The target was a DUF3006 domain-containing protein from Bacillota: MGKYGWDSKIGDLLADERCVAVFKEILPAALESPLLKLVKGKPVGVVLDSQKKIPQEKRDALKAALEAIE

The starting antibody Fv, numbered sequentially along its heavy (H:) and light (L:) chains: VH: QVQLVQSGAEVKKPGASVKVSCKASGYDFKTYDINWMRQAPGQGLEWMGWIKPGSGQTKYADKFQGRVTFTLDTSISTAYMELSRLRSDDTAVYYCARAAIFTDELHYWGQGTLVTVSS VL: DVVMTQSPLSLPVTLGQPASISCRSSQSLVDSDGDNYLHWYLQKPGQSPQLLIYKASTRFSGVPDRFSGSGSGTDFTLKISRVEAEDVGVYYCMQSFQLPYTFGQGTKLEIK

Backbone model:
């Protein structure tokens, strides 16, 4: 069972350098958002699934990559 | 592996300036902020400020405002701290450190640079 | 500025015994999400500081589990369950809740 999932808080994910690397590879623009700190207490899935301009395949890839981190 | 390597020790006279370098390796330089601290001999740690390598934005502790400048050379993954109008009580070891996203704990520190200011 | 007060400032400990270091802040360090912006560092003799505990209670990668942190708001504690010779040095708490970031005065741990 992996350490992270779609329910993980953004702040908890970005405290782990392995998660930062996954974001940087798949959704680098997310790390540059000025609103990122405002959502650090929210589940990553809630935030990203509300952003329909992000392609589903990138959201799926990010989810899978985060779930693979042990 | 993440490394921060600082420039060597400096001896300066009062009124001079010093510029300390901090070369980062083992990660994407633009992802994490660089913080600067100092530690006078036998004393505790003091935060001087940070610089964001992605934007170049800086923040200085009020105590150093007007005397300290942080700069970058992103082509060589290097941060710089320059302190002007040096006084004897600026004698300290100066550290750079890489801060975590959001909560700014300092994960990785340079080896330190001793700056001695004496007349 | 947030004042960080450590106690004790000097902590002689017998090898193999527990140690406890207190850090108190002049104002709350917890945010609306429940995160405490309080971090612990160890500076071994002749070395740079190294992170031990962040956000009050989370061990940094590679830190032995004999180190633990607790507390919330204004009162925080670092504990070493069984002191080893390599634990000698000066321990600092640091707050990153409010600019300027500030450190405690340090606690020098020595083997007696």
């Amino acid at each position: 069972m992996g350490k992270y999932g779609w329910d993980s808080k953004i702040g908890d994910l970005l405290a782990d350098e392995r998660c930062v690397a996954v974001f940087k590879e798949i959704l680098p623009a997310a790390l540059e958002s000025p609103l990122l700190k405002l959502v650090k207490g929210k589940p990553v899935g809630v935030v990203l699934d509300s952003q329909k301009k992000i392609p589903q395949e990138k959201r799926d890839a990010l989810k899978a990559a985060l779930e693979a981190i042990e | 592996q993440v490394q921060l390597v600082q420039s060597g020790a400096e001896v300066k006279k009062p009124g001079a300036s010093v510029k300390v370098s901090c070369k980062a390796s083992g990660y994407d330089f633009k992802t994490y902020d660089i913080n600067w601290m100092r530690q006078a001999p036998g004393q505790g740690l003091e935060w001087m400020g940070w610089i964001k390598p992605g934007s170049g934005q800086t923040k200085y502790a009020d105590k150093f405002q007007g005397r300290v400048t942080f700069t970058l050379d992103t082509s060589i993954s290097t941060a710089y701290m320059e302190l002007s109008r040096l006084r004897s009580d600026d004698t300290a070891v100066y550290y750079c450190a890489r801060a975590a996203i959001f909560t700014d704990e300092l994960h990785y520190w340079g080896q330190g640079t001793l700056v001695t200011v004496s007349s | 500025d947030v004042v960080m007060t450590q106690s004790p400032l000097s902590l002689p400990v017998t090898l193999g015994q527990p140690a406890s270091i207190s850090c108190r802040s002049s104002q709350s360090l917890v945010d609306s999400d429940g995160d405490n912006y309080l971090h612990w560092y160890l500076q071994k003799p002749g070395q740079s500081p190294q992170l031990l505990i962040y956000k009050a209670s989370t061990r940094f990668s590679g830190v032995p589990d004999r180190f633990s942190g607790s507390g919330s708001g204004t009162d925080f504690t670092l504990k070493i369950s069984r002191v080893e010779a390599e634990d000698v040095g000066v321990y600092y708490c640091m707050q990153s809740f409010q600019l300027p970031y500030t450190f405690g005065q340090g606690t020098k741990l020595e083997i007696k």

All structures and binding effects here were inferred by computation, not measured.

The first mutant combined H:p.Tyr32His and L:p.Asp35Trp, which seemed to leave predicted affinity lower than at the start. H:Tyr32 in CDR-H1 had rested against target Val20, and L:Asp35 in CDR-L1 had formed a salt bridge with target Lys40. Tryptophan cannot supply that charge, but the mutant could not be placed reliably, so its contacts were unknown.

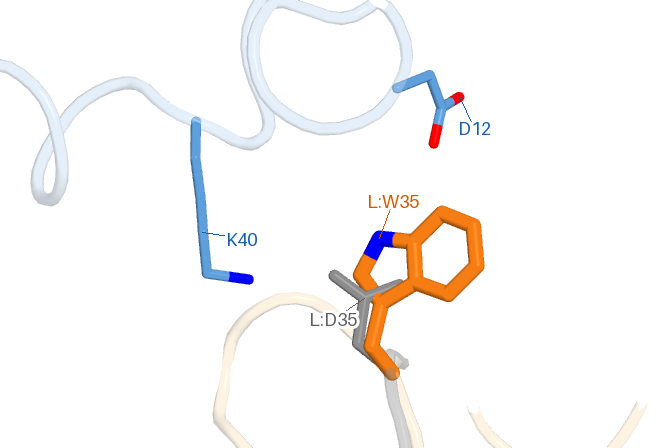
L:p.Asp35Trp is overlaid on the earlier pose, with the old side chain gray, the new one orange, and target Asp12 and Lys40 blue. Here and below, any dashes link polar atoms that lie close in one sampled model; the discussion ignores those that don't recur across predictions.

Computationally, the binder carrying H:p.Asp28Pro and L:p.Asp35Glu bound less favorably than the working design, still the starting Fv. H:Asp28 in CDR-H1 had paired with target Lys24. Proline removed that charge and constrained the backbone, while glutamate lengthened one of target Lys40's partners. Without a dependable pose, either could have been responsible.

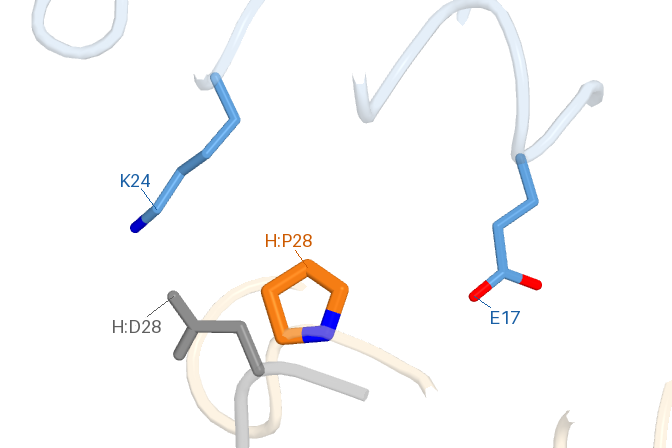
H:p.Asp28Pro is shown with target Glu17 and Lys24.

With H:p.Asp28Ser, H:p.Tyr32Arg and L:p.Asp35Thr, predicted affinity diminished. Two acids that had faced target Lys24 and Lys40 became neutral, and a positive charge replaced the ring beside target Val20. That plausibly suited these lysines poorly, though no clear binding mode emerged to confirm it.

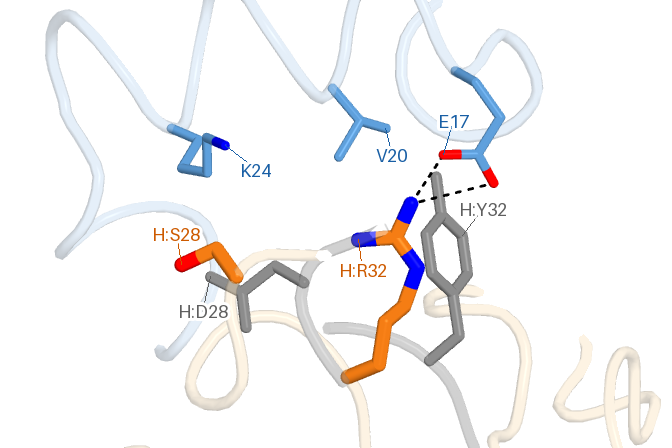
H:p.Asp28Ser and H:p.Tyr32Arg appear with target Glu17, Val20 and Lys24.

Given H:p.Thr31Arg alone, the model expected weaker binding. This CDR-H1 threonine had hydrogen-bonded to target Lys24. A long, positive side chain might have crowded or repelled the lysine, but the mutant's placement was uncertain.

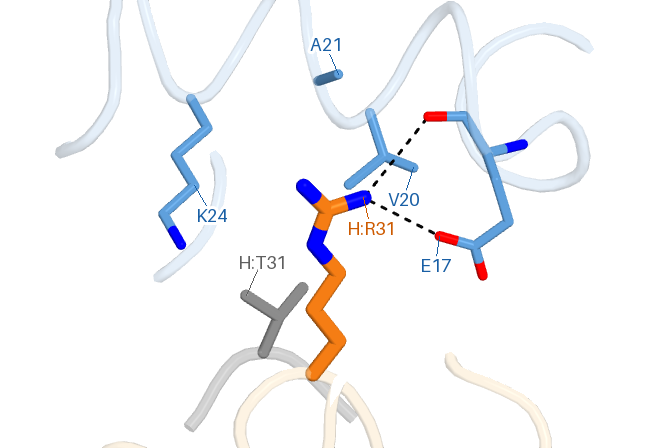
H:p.Thr31Arg is drawn with target Glu17, Val20, Ala21 and Lys24.

The mutant with H:p.Asp28Ser and L:p.Leu99Ile was predicted to bind about the same, and was not kept. H:Ser28 still lay against target Lys24 but lost the salt bridge, suggesting that this charge pair was dispensable. Neither L:Leu99 nor L:Ile99, in CDR-L3, made lasting contact with the target.

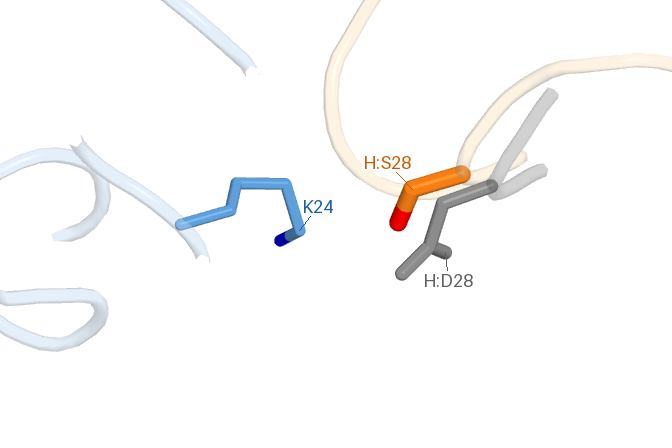
H:p.Asp28Ser is shown beside target Lys24.

Together, H:p.Asp28Tyr, H:p.Tyr32Trp and L:p.Tyr54Ser appeared to lower modelled affinity. Both heavy-chain swaps added bulk, at positions that had met target Lys24 and Val20, while the light-chain framework lost a ring that had leaned on target Ala15. No trustworthy pose was available to distinguish crowding from lost packing.

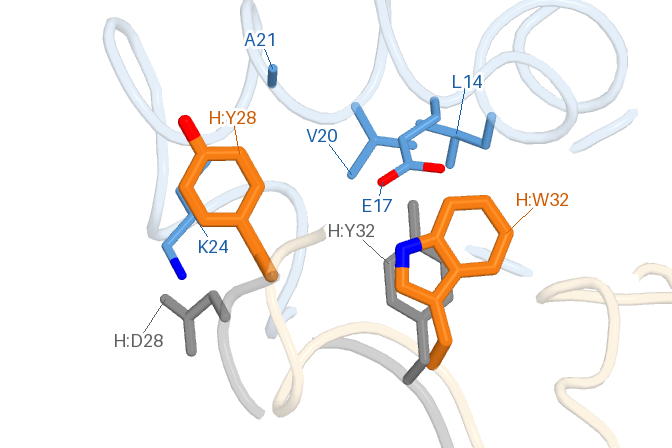
H:p.Asp28Tyr and H:p.Tyr32Trp appear with target Leu14, Glu17, Val20, Ala21 and Lys24.

In the calculations, the binder carrying H:p.Thr31Ser, H:p.His107Tyr and L:p.Tyr54Arg compared unfavorably with the working design. H:Thr31 had bonded to target Lys24, while target Ala15 had been contacted by L:Tyr54 and only grazed by H:His107 in CDR-H3. The new contacts could not be established, leaving the cause open.

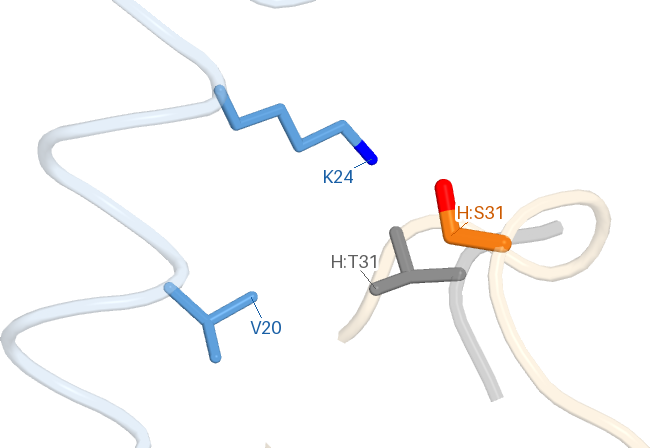
H:p.Thr31Ser is superimposed on the earlier pose near target Val20 and Lys24.

With H:p.His107Arg, predicted affinity improved greatly, and this mutant became the working design. Where histidine had only brushed target Ala15, arginine hydrogen-bonded to its backbone. Its reach and several hydrogen-bond donors probably suited a backbone carbonyl, and its charge may have been welcome near target Glu17. The gain came despite H:Asp28 losing its packing against target Lys24, and L:Lys55 its salt bridge to target Asp12.

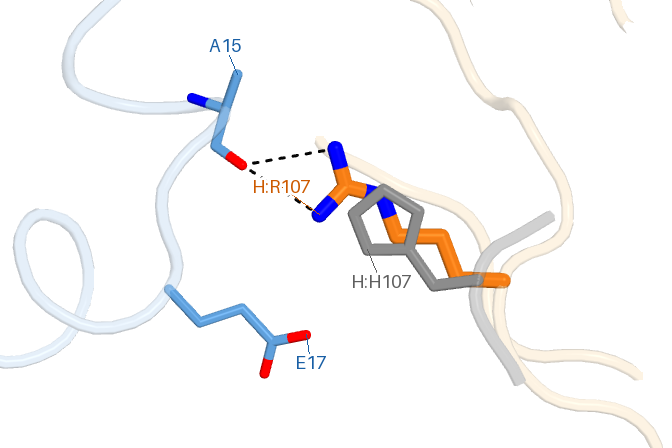
H:p.His107Arg is shown with target Ala15 and Glu17.

Given H:p.Tyr32Val, L:p.Asp31Asn and L:p.Asp33Ser, the model expected much weaker binding. H:Tyr32 by now only skimmed target Glu17 and Val20, whereas both CDR-L1 aspartates formed salt bridges with target Lys40. Neutralizing two of that lysine's partners was a plausible cost, but the ring went at the same time and no reliable pose resulted.

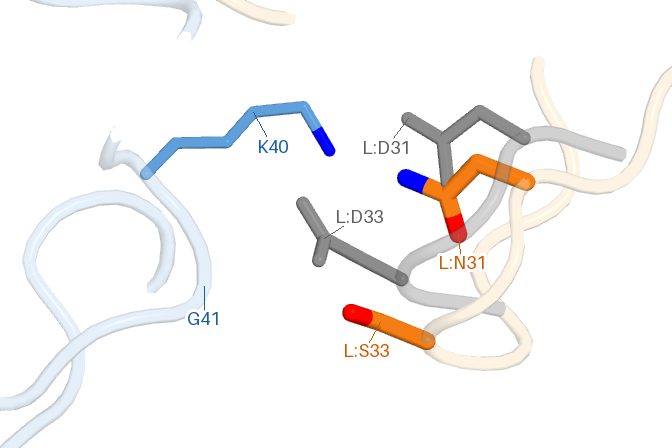
L:p.Asp33Ser and L:p.Asp31Asn are overlaid on the earlier pose with target Lys40 and Gly41.

For the single mutant H:p.Tyr32His, the interface was predicted to bind far worse. Histidine touched target Glu17 and Val20 lightly, as tyrosine had, so the local contacts explained little. Elsewhere, H:Asp28 regained its packing against target Lys24, but H:Tyr108 lost a hydrogen bond to target Glu17. H:Tyr32 may therefore have helped position its neighbors.

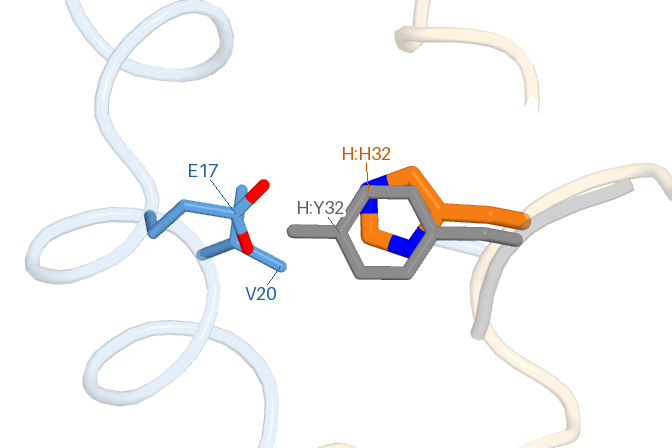
H:p.Tyr32His is drawn beside target Glu17 and Val20.

The swap H:p.Thr31Leu seemed to leave computed affinity lower. In the working design, threonine made only glancing contact with target Val20 and Lys24. Leucine did the same and just reached target Leu31, so it apparently gave up a polar group near a lysine without gaining any close packing.

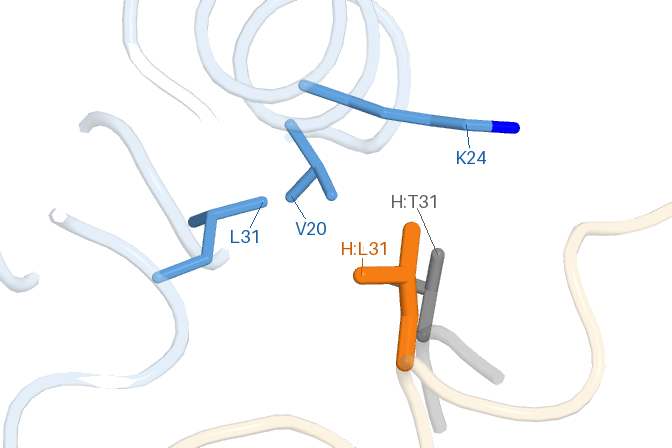
H:p.Thr31Leu appears with target Val20, Lys24 and Leu31.

Computationally, the binder carrying H:p.Arg107Asn bound far less favorably than the working design. The shorter, neutral asparagine lost the bond to the target Ala15 backbone and found no steady replacement. CDR-H3 also loosened, with H:Ile101 no longer packed against target Leu14 and Val20, nor H:Phe102 against target Ile10. Contacts returned from H:Asp28, L:Tyr54 and L:Lys55 to target Lys24, Ala15 and Asp12, respectively, but did not compensate. This suggested that arginine helped seat the whole loop.

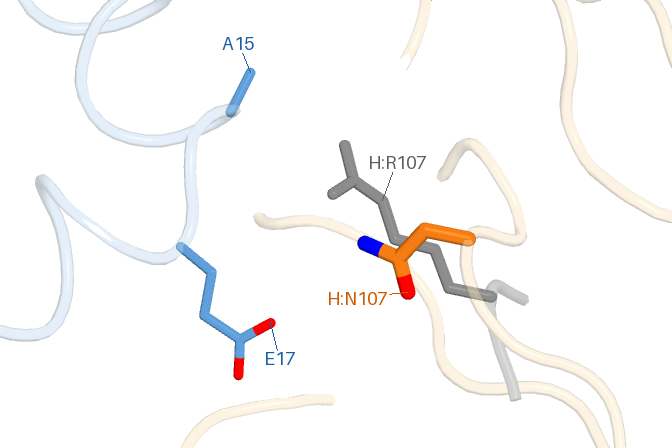
H:p.Arg107Asn is shown with target Ala15 and Glu17.

With H:p.Asp28Thr, H:p.Thr31Phe and H:p.Arg107His, predicted affinity fell sharply. These swaps removed the acid paired with target Lys24, put a large ring where threonine had grazed target Val20 and Lys24, and took away the arginine bonded to target Ala15. Earlier mutants made the loss of arginine the leading suspect, although this complex could not be modelled with confidence.

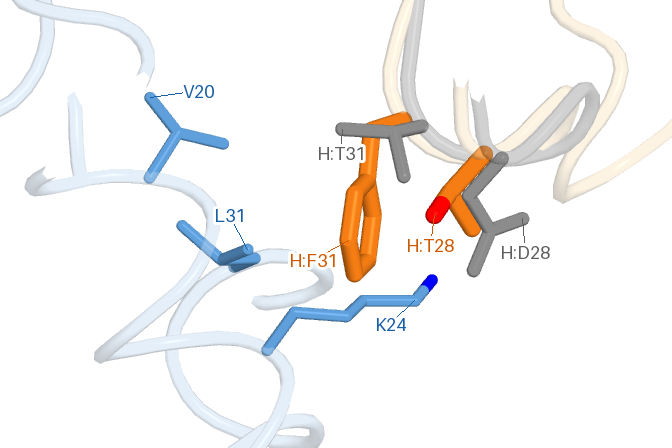
H:p.Thr31Phe and H:p.Asp28Thr are superimposed on the earlier pose with target Val20, Lys24 and Leu31.

Given H:p.Tyr32Met, L:p.Tyr37Asp and L:p.Tyr54His, binding was expected to be greatly diminished. L:Tyr37 in CDR-L1 had lain against target Lys37, H:Tyr32 had skimmed target Glu17 and Val20, and L:Tyr54 had brushed target Ala15. Aspartate could in principle pair with a lysine, but offers little surface to its hydrocarbon stem. With three tyrosines gone and the pose unresolved, no single swap could be blamed.

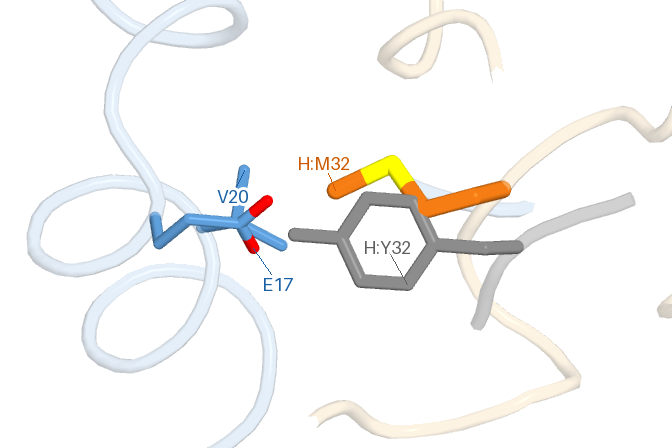
H:p.Tyr32Met appears beside target Glu17 and Val20.

The mutant with H:p.Ile101Pro and H:p.Phe102Leu was predicted to bind better, and both CDR-H3 swaps entered the working design. Proline only grazed target Leu14 and Val20, where isoleucine had packed. Leucine kept phenylalanine's contacts with target Leu14, Leu36, Lys37 and Lys40, but dropped target Ile10 and Gly11. Meanwhile H:Tyr32 settled against target Val20 and H:Tyr108 against target Glu17, and H:Asp28 lost its salt bridge to target Lys24. A stiffer loop with a smaller hydrophobic tip may have let neighbors fit more closely, though neither swap was tested alone.

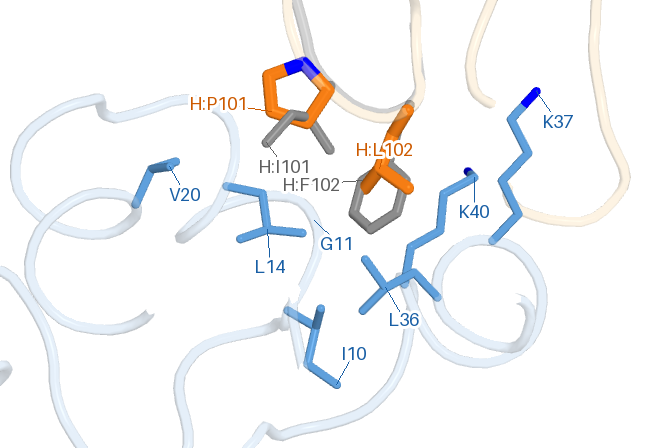
H:p.Phe102Leu and H:p.Ile101Pro are drawn with target Ile10, Gly11, Leu14, Val20, Leu36, Lys37 and Lys40.

Combining H:p.Lys30Thr, H:p.Gly54Ser and H:p.Leu102Val appeared to raise predicted affinity, and all three were kept. In CDR-H1, H:Lys30 had scarcely touched the like-charged target Lys24, whereas threonine hydrogen-bonded to it, including through backbone. In CDR-H2, H:Ser54 bonded to target Glu32, where glycine had made no steady contact. H:Val102 gave up target Leu14 but stayed against target Leu36, Lys37 and Lys40. New hydrogen bonds and less repulsion were plausible reasons for the gain, but the credit belonged to the set.

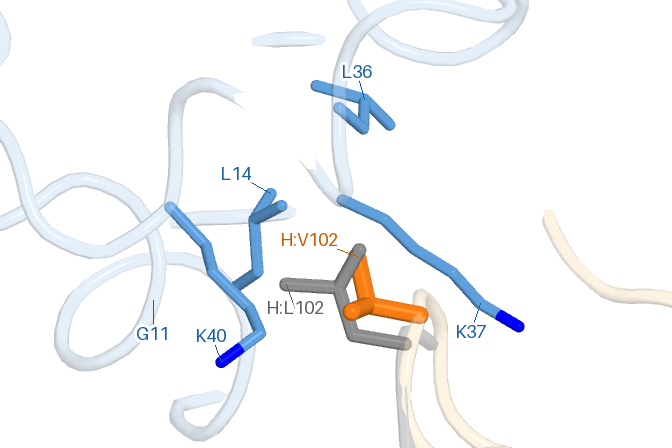
H:p.Leu102Val is shown with target Gly11, Leu14, Leu36, Lys37 and Lys40.

That mutant was the best overall, with predicted binding far better than at the start. It carried H:p.Lys30Thr, H:p.Gly54Ser, H:p.Ile101Pro, H:p.Phe102Val and H:p.His107Arg, and its light chain was unchanged.

Its sequence: VH: QVQLVQSGAEVKKPGASVKVSCKASGYDFTTYDINWMRQAPGQGLEWMGWIKPSSGQTKYADKFQGRVTFTLDTSISTAYMELSRLRSDDTAVYYCARAAPVTDELRYWGQGTLVTVSS VL: DVVMTQSPLSLPVTLGQPASISCRSSQSLVDSDGDNYLHWYLQKPGQSPQLLIYKASTRFSGVPDRFSGSGSGTDFTLKISRVEAEDVGVYYCMQSFQLPYTFGQGTKLEIK

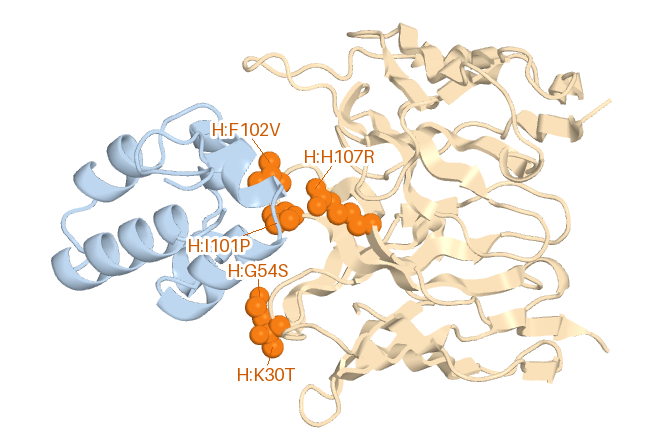
The whole final complex shows the target in pale blue, the binder in pale orange, and side chains that differ from the start as orange spheres.

Against this target, the predictions most clearly favored H:Arg107, a long hydrogen-bond donor reaching the backbone of target Ala15. Nearby, the best design met target Glu17 with positive H:Arg98 and with H:Tyr108, and target Val20 with the ring of H:Tyr32. In combination, the predictions also favored rigid H:Pro101, a compact hydrophobe such as H:Val102 against target Leu36, Lys37 and Lys40, and the small hydroxyl residues H:Thr30 and H:Ser54 facing target Lys24 and Glu32. The acids L:Asp31, L:Asp33 and L:Asp35 surrounded target Lys40, and every mutant altering them fared worse, though always alongside other swaps. The charge on H:Asp28 appeared optional.

The predictions argued against histidine or asparagine in place of H:Arg107, histidine in place of H:Tyr32, and the larger arginine or leucine in place of H:Thr31. More tentatively, they favored leaving L:Tyr37, L:Tyr54 and the acidic CDR-L1 cluster intact.